# Antibody Variants Against an HMA Domain-Containing Protein

The target was an HMA domain-containing protein from an Alphaproteobacteria bacterium.

Target sequence: MSVGTAASALDKTLVTAATQENKTLSFAIENMTCALCPITVRKAMEQVSGVEEVKVDFEAKTATVIFDPKRATPEAIAAASTNAGYPAQVIGKN

Starting antibody Fv, VH and VL, each chain numbered sequentially: VH: QVQLLESGAELARPGASVKLSCKASGYTFTDYGIQWVRQRPGQGLEWIGAIDPYTGSARYSQKFKGKATLTADTSSSTASMQLSSLASEDSAVYYCARFLFPFDYWGQGTSVTVSS VL: DIQMTQSPSSLSASLGGKVTITCKANQDISNYLAWYQHKPGKGPRLLIYYASNLQSGISSRFSGSGSGRDYSFSISNLEPEDAATYYCLQWSHSPETFGGGTKLEIK

Predicted structure:
Amino acid sequence: MSVGTAASALDKTLVTAATQENKTLSFAIENMTCALCPITVRKAMEQVSGVEEVKVDFEAKTATVIFDPKRATPEAIAAASTNAGYPAQVIGKN
Amino acid sequence: QVQLLESGAELARPGASVKLSCKASGYTFTDYGIQWVRQRPGQGLEWIGAIDPYTGSARYSQKFKGKATLTADTSSSTASMQLSSLASEDSAVYYCARFLFPFDYWGQGTSVTVSS
Amino acid sequence: DIQMTQSPSSLSASLGGKVTITCKANQDISNYLAWYQHKPGKGPRLLIYYASNLQSGISSRFSGSGSGRDYSFSISNLEPEDAATYYCLQWSHSPETFGGGTKLEIK
Repeated sequence: MSVGTAASALDKTLVTAATQENKTLSFAIENMTCALCPITVRKAMEQVSGVEEVKVDFEAKTATVIFDPKRATPEAIAAASTNAGYPAQVIGKN
Repeated sequence: QVQLLESGAELARPGASVKLSCKASGYTFTDYGIQWVRQRPGQGLEWIGAIDPYTGSARYSQKFKGKATLTADTSSSTASMQLSSLASEDSAVYYCARFLFPFDYWGQGTSVTVSS
Repeated sequence: DIQMTQSPSSLSASLGGKVTITCKANQDISNYLAWYQHKPGKGPRLLIYYASNLQSGISSRFSGSGSGRDYSFSISNLEPEDAATYYCLQWSHSPETFGGGTKLEIK
């Protein structure tokens, strides 16, 4: 019985942890000035494949999105909000 | 089919409180906001406030802060509005409406009559 | 708060005719404007949203136009069932605000 069996199990665990690399980005949201406008933004962004979570901050006029970068792009997420009537731009991308 | 079913008519004395309900069916309750509107006799429509059932966050027009309290129960798909310290000027028909892009489905209205 | 000035407050028109109702906002509302029909004893019915989009299931006799602060709503080929009170609503800024309403009578 080889150390390879134990190393394979550990490697799978490490690889799984290392390959789960969701990204978090924030977006500035225009026209989000009504009480329930945040719901429209959240629903639109959540429908993008690869988006896992959207938190909309009405006072800051931002949406913070957790997503799988292999399945979703910041551009597609911003476009979803924009097409719902709330223009969106990524914040803080250097 | 989307439906919003409001609770029945209310008779109340001045100073009392009433709780109006709006039961939603035919859609995912937490995907849409619920807004409340009133119409006093002979008057136009007035926006009261709105609630996001997913977060429970509510916002009110300044006129109704302290008068109205909005809640949502996701397990029963029901939005509620409590009206406190009732006075004769609170006699009206109260509507709930679903929000996404604007108020696309409305309840049938709940009459509240406040009499001394 | 955004004030919506709706005109006229009432009007009377003949069957088969056309009417136009206006709403003016005191600031730009970027087409976040809807038109509703309200009959006694019923909840309001959405006719037009986002200034000019006809709601599903609503007759094409209803139309909306405008931008910025100035919006119009028209009903063509009037029918007896069009007798109602019509409201504009802005939902660009909270608090959402209604126009004062237009009572339409069909004579």

The structures of the interfaces were generated by a model and the effects on binding were scored from them, so everything reported here is computed and nothing was measured.

## CDR-H3, CDR-L1 and CDR-L3 around the N31 to K43 stretch

What the VH L100D + VL Y32R variant did to predicted binding, relative to the starting design, was improve it by a wide margin. In CDR-H3, L100 had rested against target T40 and K43, whereas D100 held no lasting contact. In CDR-L1, Y32 had touched target N31 and hydrogen-bonded to the backbone of G85; R32 instead hydrogen-bonded to the backbone of N31 and lay against Y86. VL E96 also gained a hydrogen bond to the backbone of A35. Arginine can combine polar bonding with contact to an aromatic ring, which may have helped, but the two replacements were not separated. Both entered the working design.

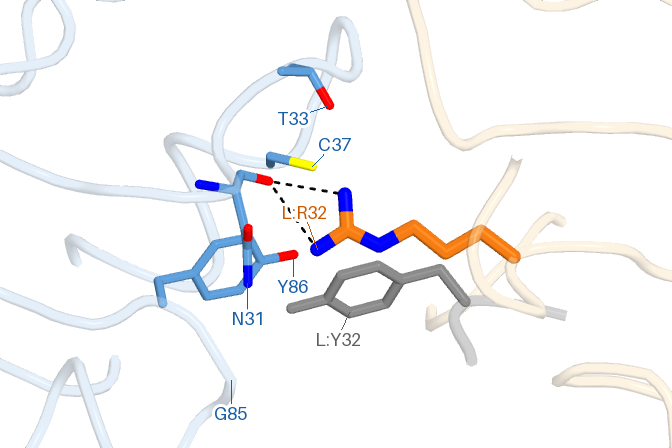
Close-up of VL Y32R, with the old side chain in gray, the new one in orange and target residues N31, T33, C37, G85 and Y86 in blue. These views use one predicted model apiece and draw its polar contacts as dashes; the text counts only contacts that most of the models share.

The status of VH I34V + VL E96D was diminished predicted affinity versus the working design. I34, in CDR-H1, only grazed target L36, and V34 did the same. In CDR-L3, E96 had hydrogen-bonded to the backbone of A35, a bond that D96 did not keep. Aspartate is one carbon shorter than glutamate, so reach may have been the problem. Neither replacement was kept.

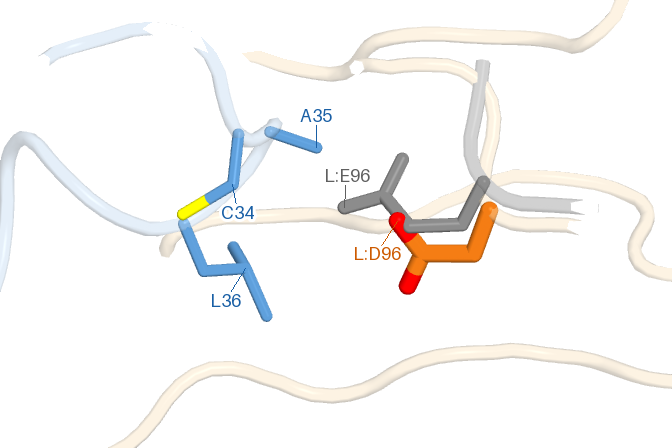
Close-up of VL E96D with target residues C34, A35 and L36.

## CDR-H2 and CDR-H3 facing L36 and R42

With VH I51V + F101L in place, the binder was predicted to bind the target about as well as the working design did. In CDR-H2, both I51 and V51 made only slight contact with target L36. In CDR-H3, neither F101 nor L101 reached the target. VL R32 and W91 gained contacts with N31 and C34, without a visible gain in the prediction. Swapping one greasy side chain for another at the margin of the interface probably changed little. The working design stayed as it was.

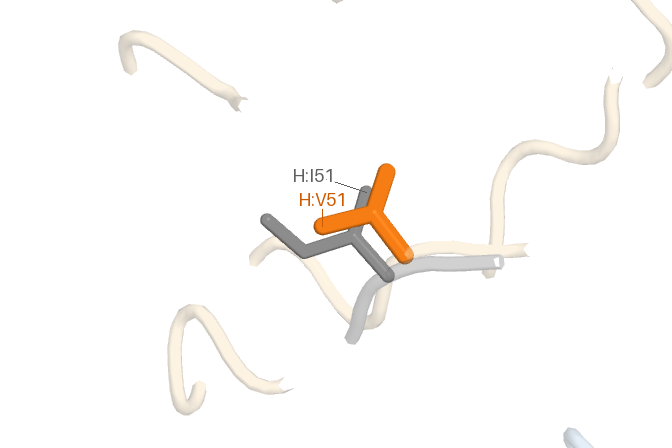
Close-up of VH I51V, where no target residue is close enough to be drawn.

Carrying VH Y54T + F99W, the binder formed a predicted interaction that roughly matched that of the working design. T54, in CDR-H2, still touched target R42, as Y54 had. In CDR-H3, F99 had lain against L36, and the larger W99 covered C34 as well. The extra aromatic surface may have offset the smaller residue at 54, although the pair cannot show this. Neither replacement was carried forward.

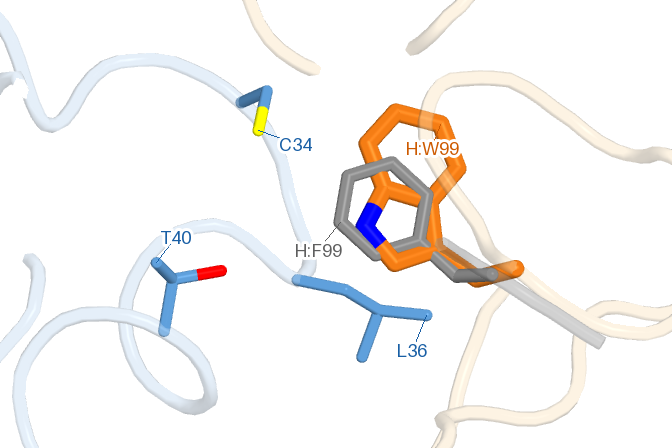
Close-up of VH F99W with target residues C34, L36 and T40.

## CDR-H1 and CDR-H2 from A35 to E59

In the VH D31N + R59S variant, the predicted interaction with the target was weakened. D31 and N31, in CDR-H1, both grazed target I39 and K43. In CDR-H2, R59 had touched A35 and F58 and formed a salt bridge with target E59; S59 kept only a slight contact with A35. VH W47 and VL E96 also lost their A35 contacts, while VL S94 gained a hydrogen bond to the A35 backbone. The lost charge pair is a likely contributor. The working design kept D31 and R59.

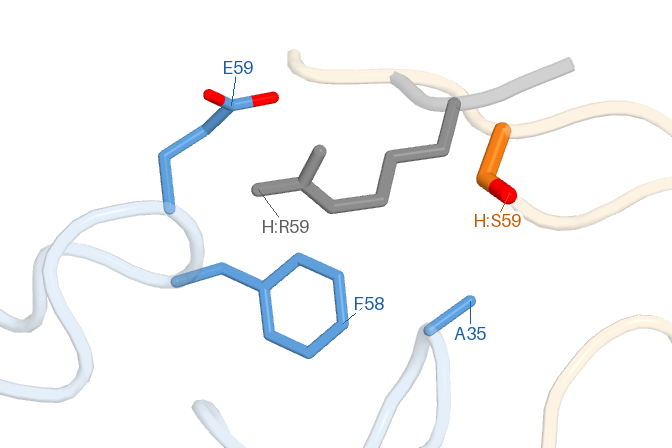
Close-up of VH R59S with target residues A35, F58 and E59.

What the VH I34Y + I51R variant did to predicted binding, relative to the working design, was reduce it. All four side chains, old and new, touched target L36 only lightly, so the contacts do not explain the result. Larger or charged groups may simply have been hard to accommodate at these two positions. The isoleucines remained.

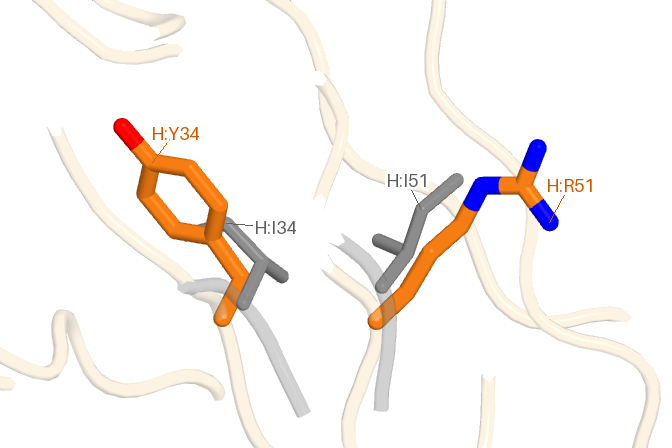
Close-up of VH I34Y and I51R, where no target residue is close enough to be drawn.

The status of VH Y54S + VL R32H was sharply diminished predicted affinity versus the working design. Y54 had lain against target R42, and R32 had hydrogen-bonded to the N31 backbone while touching Y86. Neither S54 nor H32 could be placed reliably in the model, so it is unclear which contacts survived, and no cause can be assigned. Both replacements were dropped.

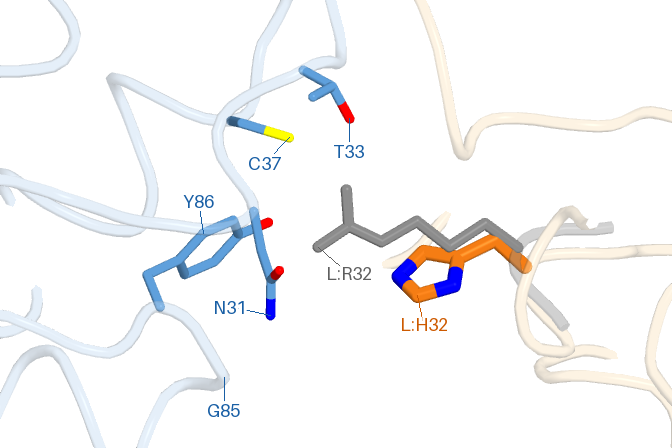
Close-up of VL R32H with target residues N31, T33, C37, G85 and Y86.

With VH D31E + R59N in place, the binder was predicted to bind the target less well than the working design. E31 grazed target I39 and K43 just as D31 had. N59 still touched A35 but lost both F58 and the salt bridge with target E59. Asparagine is neutral and cannot replace that charge pair, which may account for some of the drop. The working design was unchanged.

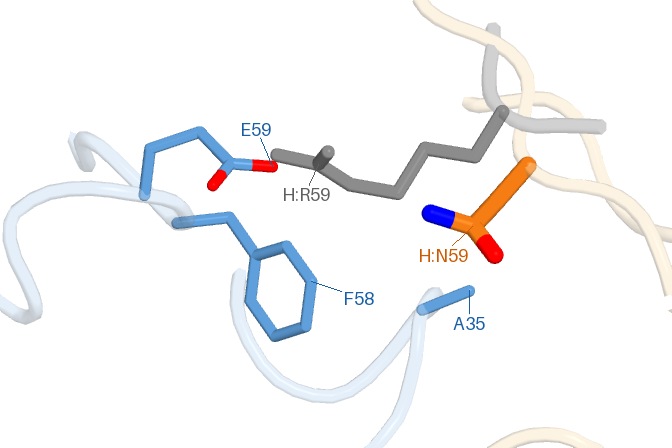
Close-up of VH R59N with target residues A35, F58 and E59.

Carrying VH R59Q + VL R32M, the binder formed a predicted interaction far weaker than that of the working design. Q59 kept contact with target A35 and F58 but not the salt bridge with E59. M32 stayed against Y86 but lost the hydrogen bond to the N31 backbone. VL S94 gained a hydrogen bond to the A35 backbone as E96 lost its own. Both replacements kept nonpolar contact and gave up a charge, which may be why the drop was large. Neither was kept.

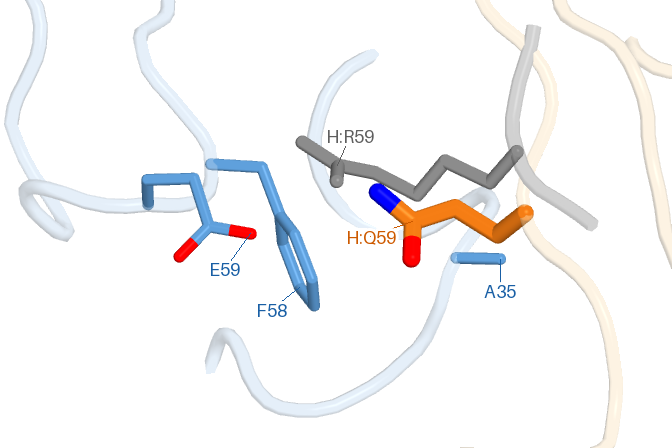
Close-up of VH R59Q with target residues A35, F58 and E59.

## CDR-H3 over C34, L36 and T40

In the VH F99W + F101H variant, the predicted interaction with the target was strengthened. W99 touched target C34 along with L36, where F99 had reached L36 alone. F101 had made no lasting contact, whereas H101 both touched and hydrogen-bonded to T40. A polar histidine suits a threonine better than phenylalanine does, and this may have added to the gain, though the two changes arrived together. Both were carried into the working design.

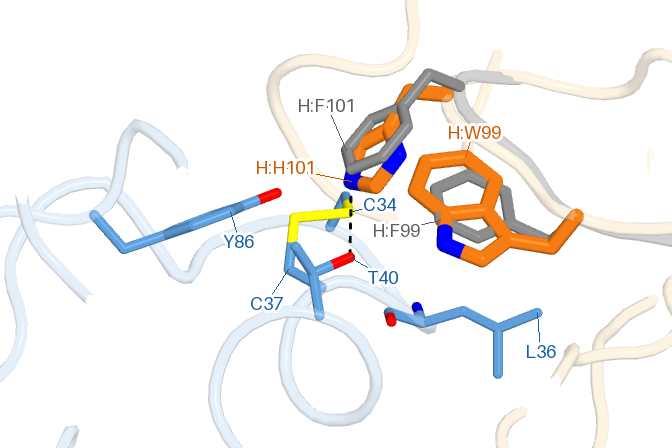
Close-up of VH F99W and F101H with target residues C34, L36, C37, T40 and Y86.

## CDR-H1, CDR-H2 and CDR-H3 beside R42

What the VH Y32F + T55P variant did to predicted binding, relative to the working design, was reduce it. Y32 and F32 both grazed target I39. T55 had made slight contact with R42, and P55 made none. Neighboring Y54 lost its side-chain contact with R42 and gained a hydrogen bond to it from its own backbone. Proline restricts the backbone, which may have disturbed this loop. Y32 and T55 stayed.

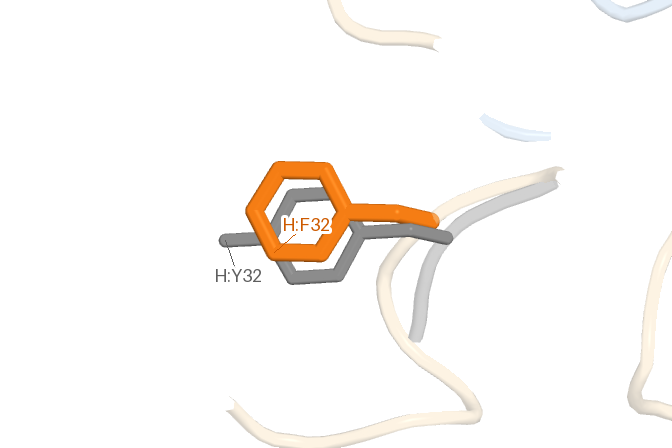
Close-up of VH Y32F, where no target residue is close enough to be drawn.

The status of VH Y54K + P102T was improved predicted affinity over the working design. K54 kept contact with target R42, despite the like charge, and formed a salt bridge with E46. Neither P102 nor T102 touched the target. In CDR-H3, W99 lost its contact with C34, and H101 its hydrogen bond to T40. The new charge pair with E46 may have outweighed these losses, but the effect of P102T is unknown. Both replacements joined the working design.

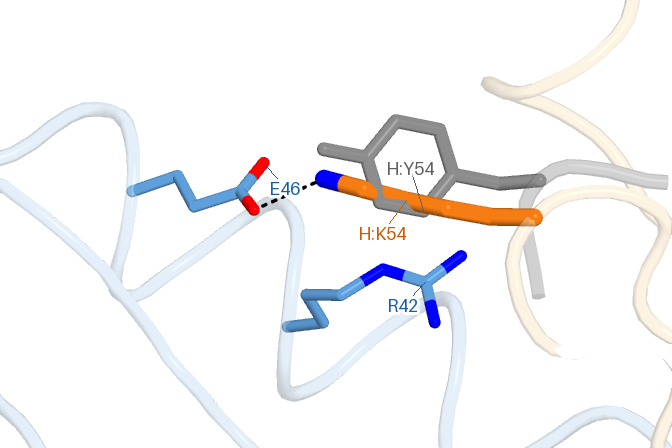
Close-up of VH Y54K with target residues R42 and E46.

## CDR-H1, CDR-H2 and CDR-H3 over A35 and L36

With VH A50V + W99D in place, the binder was predicted to bind the target far less well than the working design. In CDR-H2, A50 had lain against target L36, while V50 met A35 instead. D99 sat against L36, which W99 had only grazed. VL E96 gained contact with A35, but VH R59 lost its own, and VL R32 lost its contact and hydrogen bond at N31. An acidic group against leucine is a poor match and may have contributed. The working design kept A50 and W99.

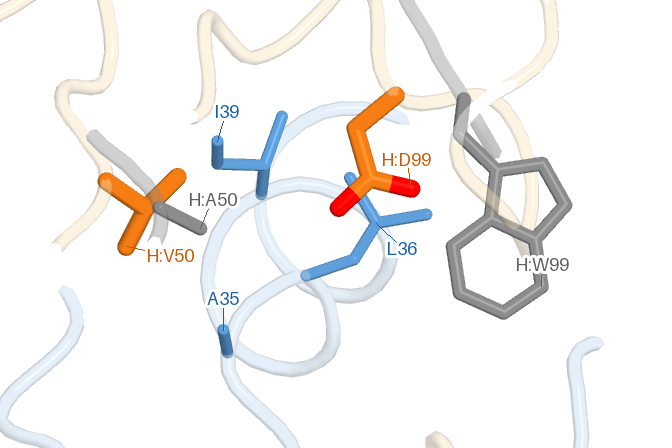
Close-up of VH A50V and W99D with target residues A35, L36 and I39.

Carrying VH I51T + R59W, the binder formed a predicted interaction far weaker than that of the working design. T51 grazed target L36 much as I51 had. W59 touched A35 and L36 but lost F58 and the salt bridge with target E59. New contacts appeared elsewhere, from W99 to C37 and from H101 to T40, while W47 and VL S94 lost theirs at A35. Tryptophan offers surface but no charge to pair with E59, a plausible part of the loss. Neither replacement was retained.

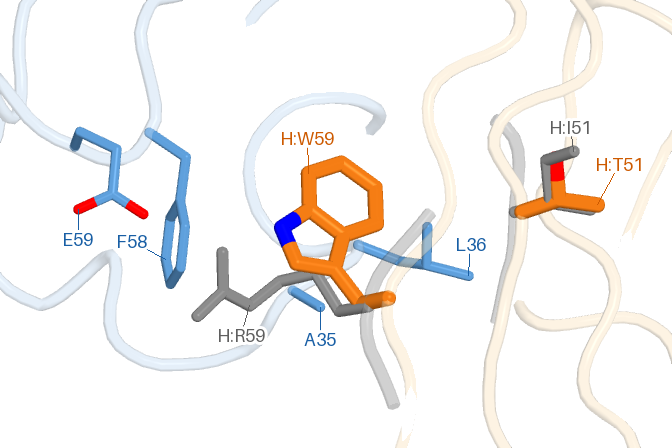
Close-up of VH R59W and I51T with target residues A35, L36, F58 and E59.

In the VH G33L + VL S92Y variant, the predicted interaction with the target was greatly weakened. G33 had grazed target L36 and I39; L33 pressed on both and on A35. Y92 kept the backbone hydrogen bond to T33 that S92 had made. However, A50 lost L36, D52 lost I39, and R32 lost its hydrogen bond to the N31 backbone. The added bulk may have pushed these neighbors aside. G33 and S92 were kept.

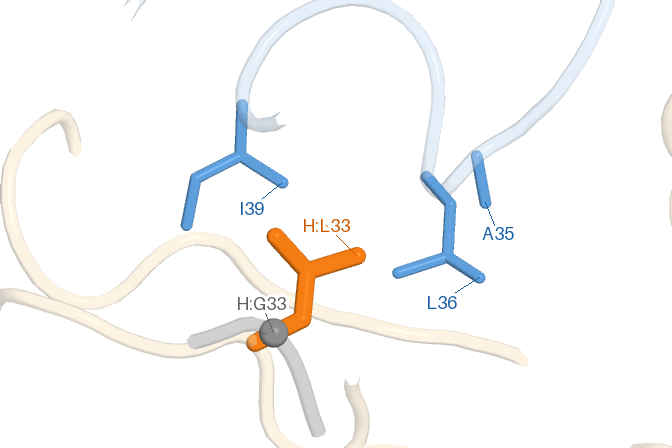
Close-up of VH G33L with target residues A35, L36 and I39.

## CDR-L3, CDR-L1 and CDR-H1 around N31, C34 and Y86

What the VL S92W + E96Y variant did to predicted binding, relative to the working design, was reduce it by a wide margin. W92 added contact with target N31 and kept the backbone hydrogen bond to T33. Y96 touched C34 and hydrogen-bonded to the backbones of A35 and L36. VH Y32 and W99 gained contacts too, yet R32 lost all of its own at N31 and Y86. Two large aromatic residues may have crowded it out. The working design stood.

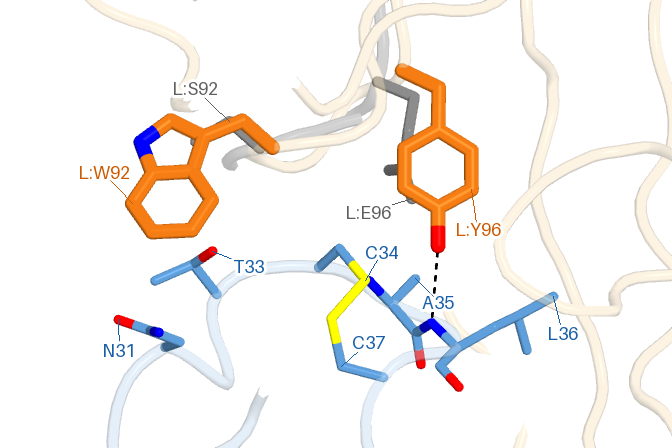
Close-up of VL E96Y and S92W with target residues N31, T33, C34, A35, L36 and C37.

The status of VH I34W + VL R32W was sharply diminished predicted affinity versus the working design. W34 grazed target L36, as I34 had. W32 touched C37 and Y86 but lost both the contact and the hydrogen bond at N31. VH Q35 gained contact with L36. Tryptophan kept the aromatic contact without arginine's charge, which may have mattered. Neither replacement was adopted.

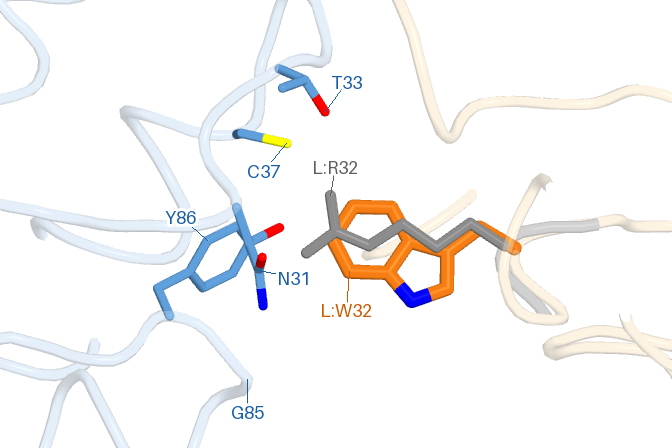
Close-up of VL R32W with target residues N31, T33, C37, G85 and Y86.

The best design overall was therefore the one that gained VH Y54K + P102T, which also carried VH L100D, F99W and F101H and VL Y32R. Its predicted binding was far better than that of the starting design.

Final antibody Fv, VH and VL: VH: QVQLLESGAELARPGASVKLSCKASGYTFTDYGIQWVRQRPGQGLEWIGAIDPKTGSARYSQKFKGKATLTADTSSSTASMQLSSLASEDSAVYYCARWDHTFDYWGQGTSVTVSS VL: DIQMTQSPSSLSASLGGKVTITCKANQDISNRLAWYQHKPGKGPRLLIYYASNLQSGISSRFSGSGSGRDYSFSISNLEPEDAATYYCLQWSHSPETFGGGTKLEIK

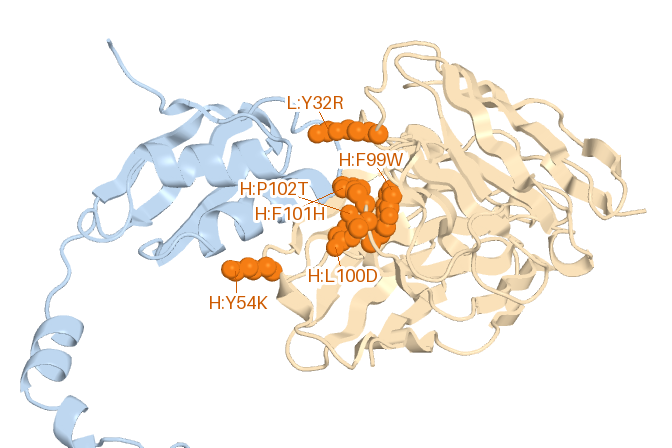
The whole final complex, with the target in pale blue, the binder in pale orange and the side chains that differ from the start as orange spheres.

## What this target wants from a binder

The predictions favor a long, positively charged side chain at VH 59, able to pair with target E59 while touching A35 and F58. Serine, asparagine, glutamine and tryptophan all lost the salt bridge, and every variant carrying one was predicted to be weaker, though each had a partner replacement.

Arginine is likewise favored at VL 32, where it bonds to the N31 backbone and lies against Y86. Histidine, methionine and tryptophan all came with large predicted losses, again in pairs.

At VH 54, lysine is the best-supported choice because it can reach E46, even with R42 nearby. Threonine appeared tolerable there; serine came with a large loss that cannot be assigned to it.

At VH 99, an aromatic residue over L36 is favored over an acidic one. Histidine at VH 101 is promising, but its benefit was never isolated from that of W99, nor was that of D100 from VL R32.

Small residues look preferable at VH 33, VH 50 and VL 92, and glutamate at VL 96 to hold the A35 backbone. What to avoid is bulk that displaces neighboring contacts, and the loss of charges that pair with the target. More contacts did not reliably mean stronger predicted binding.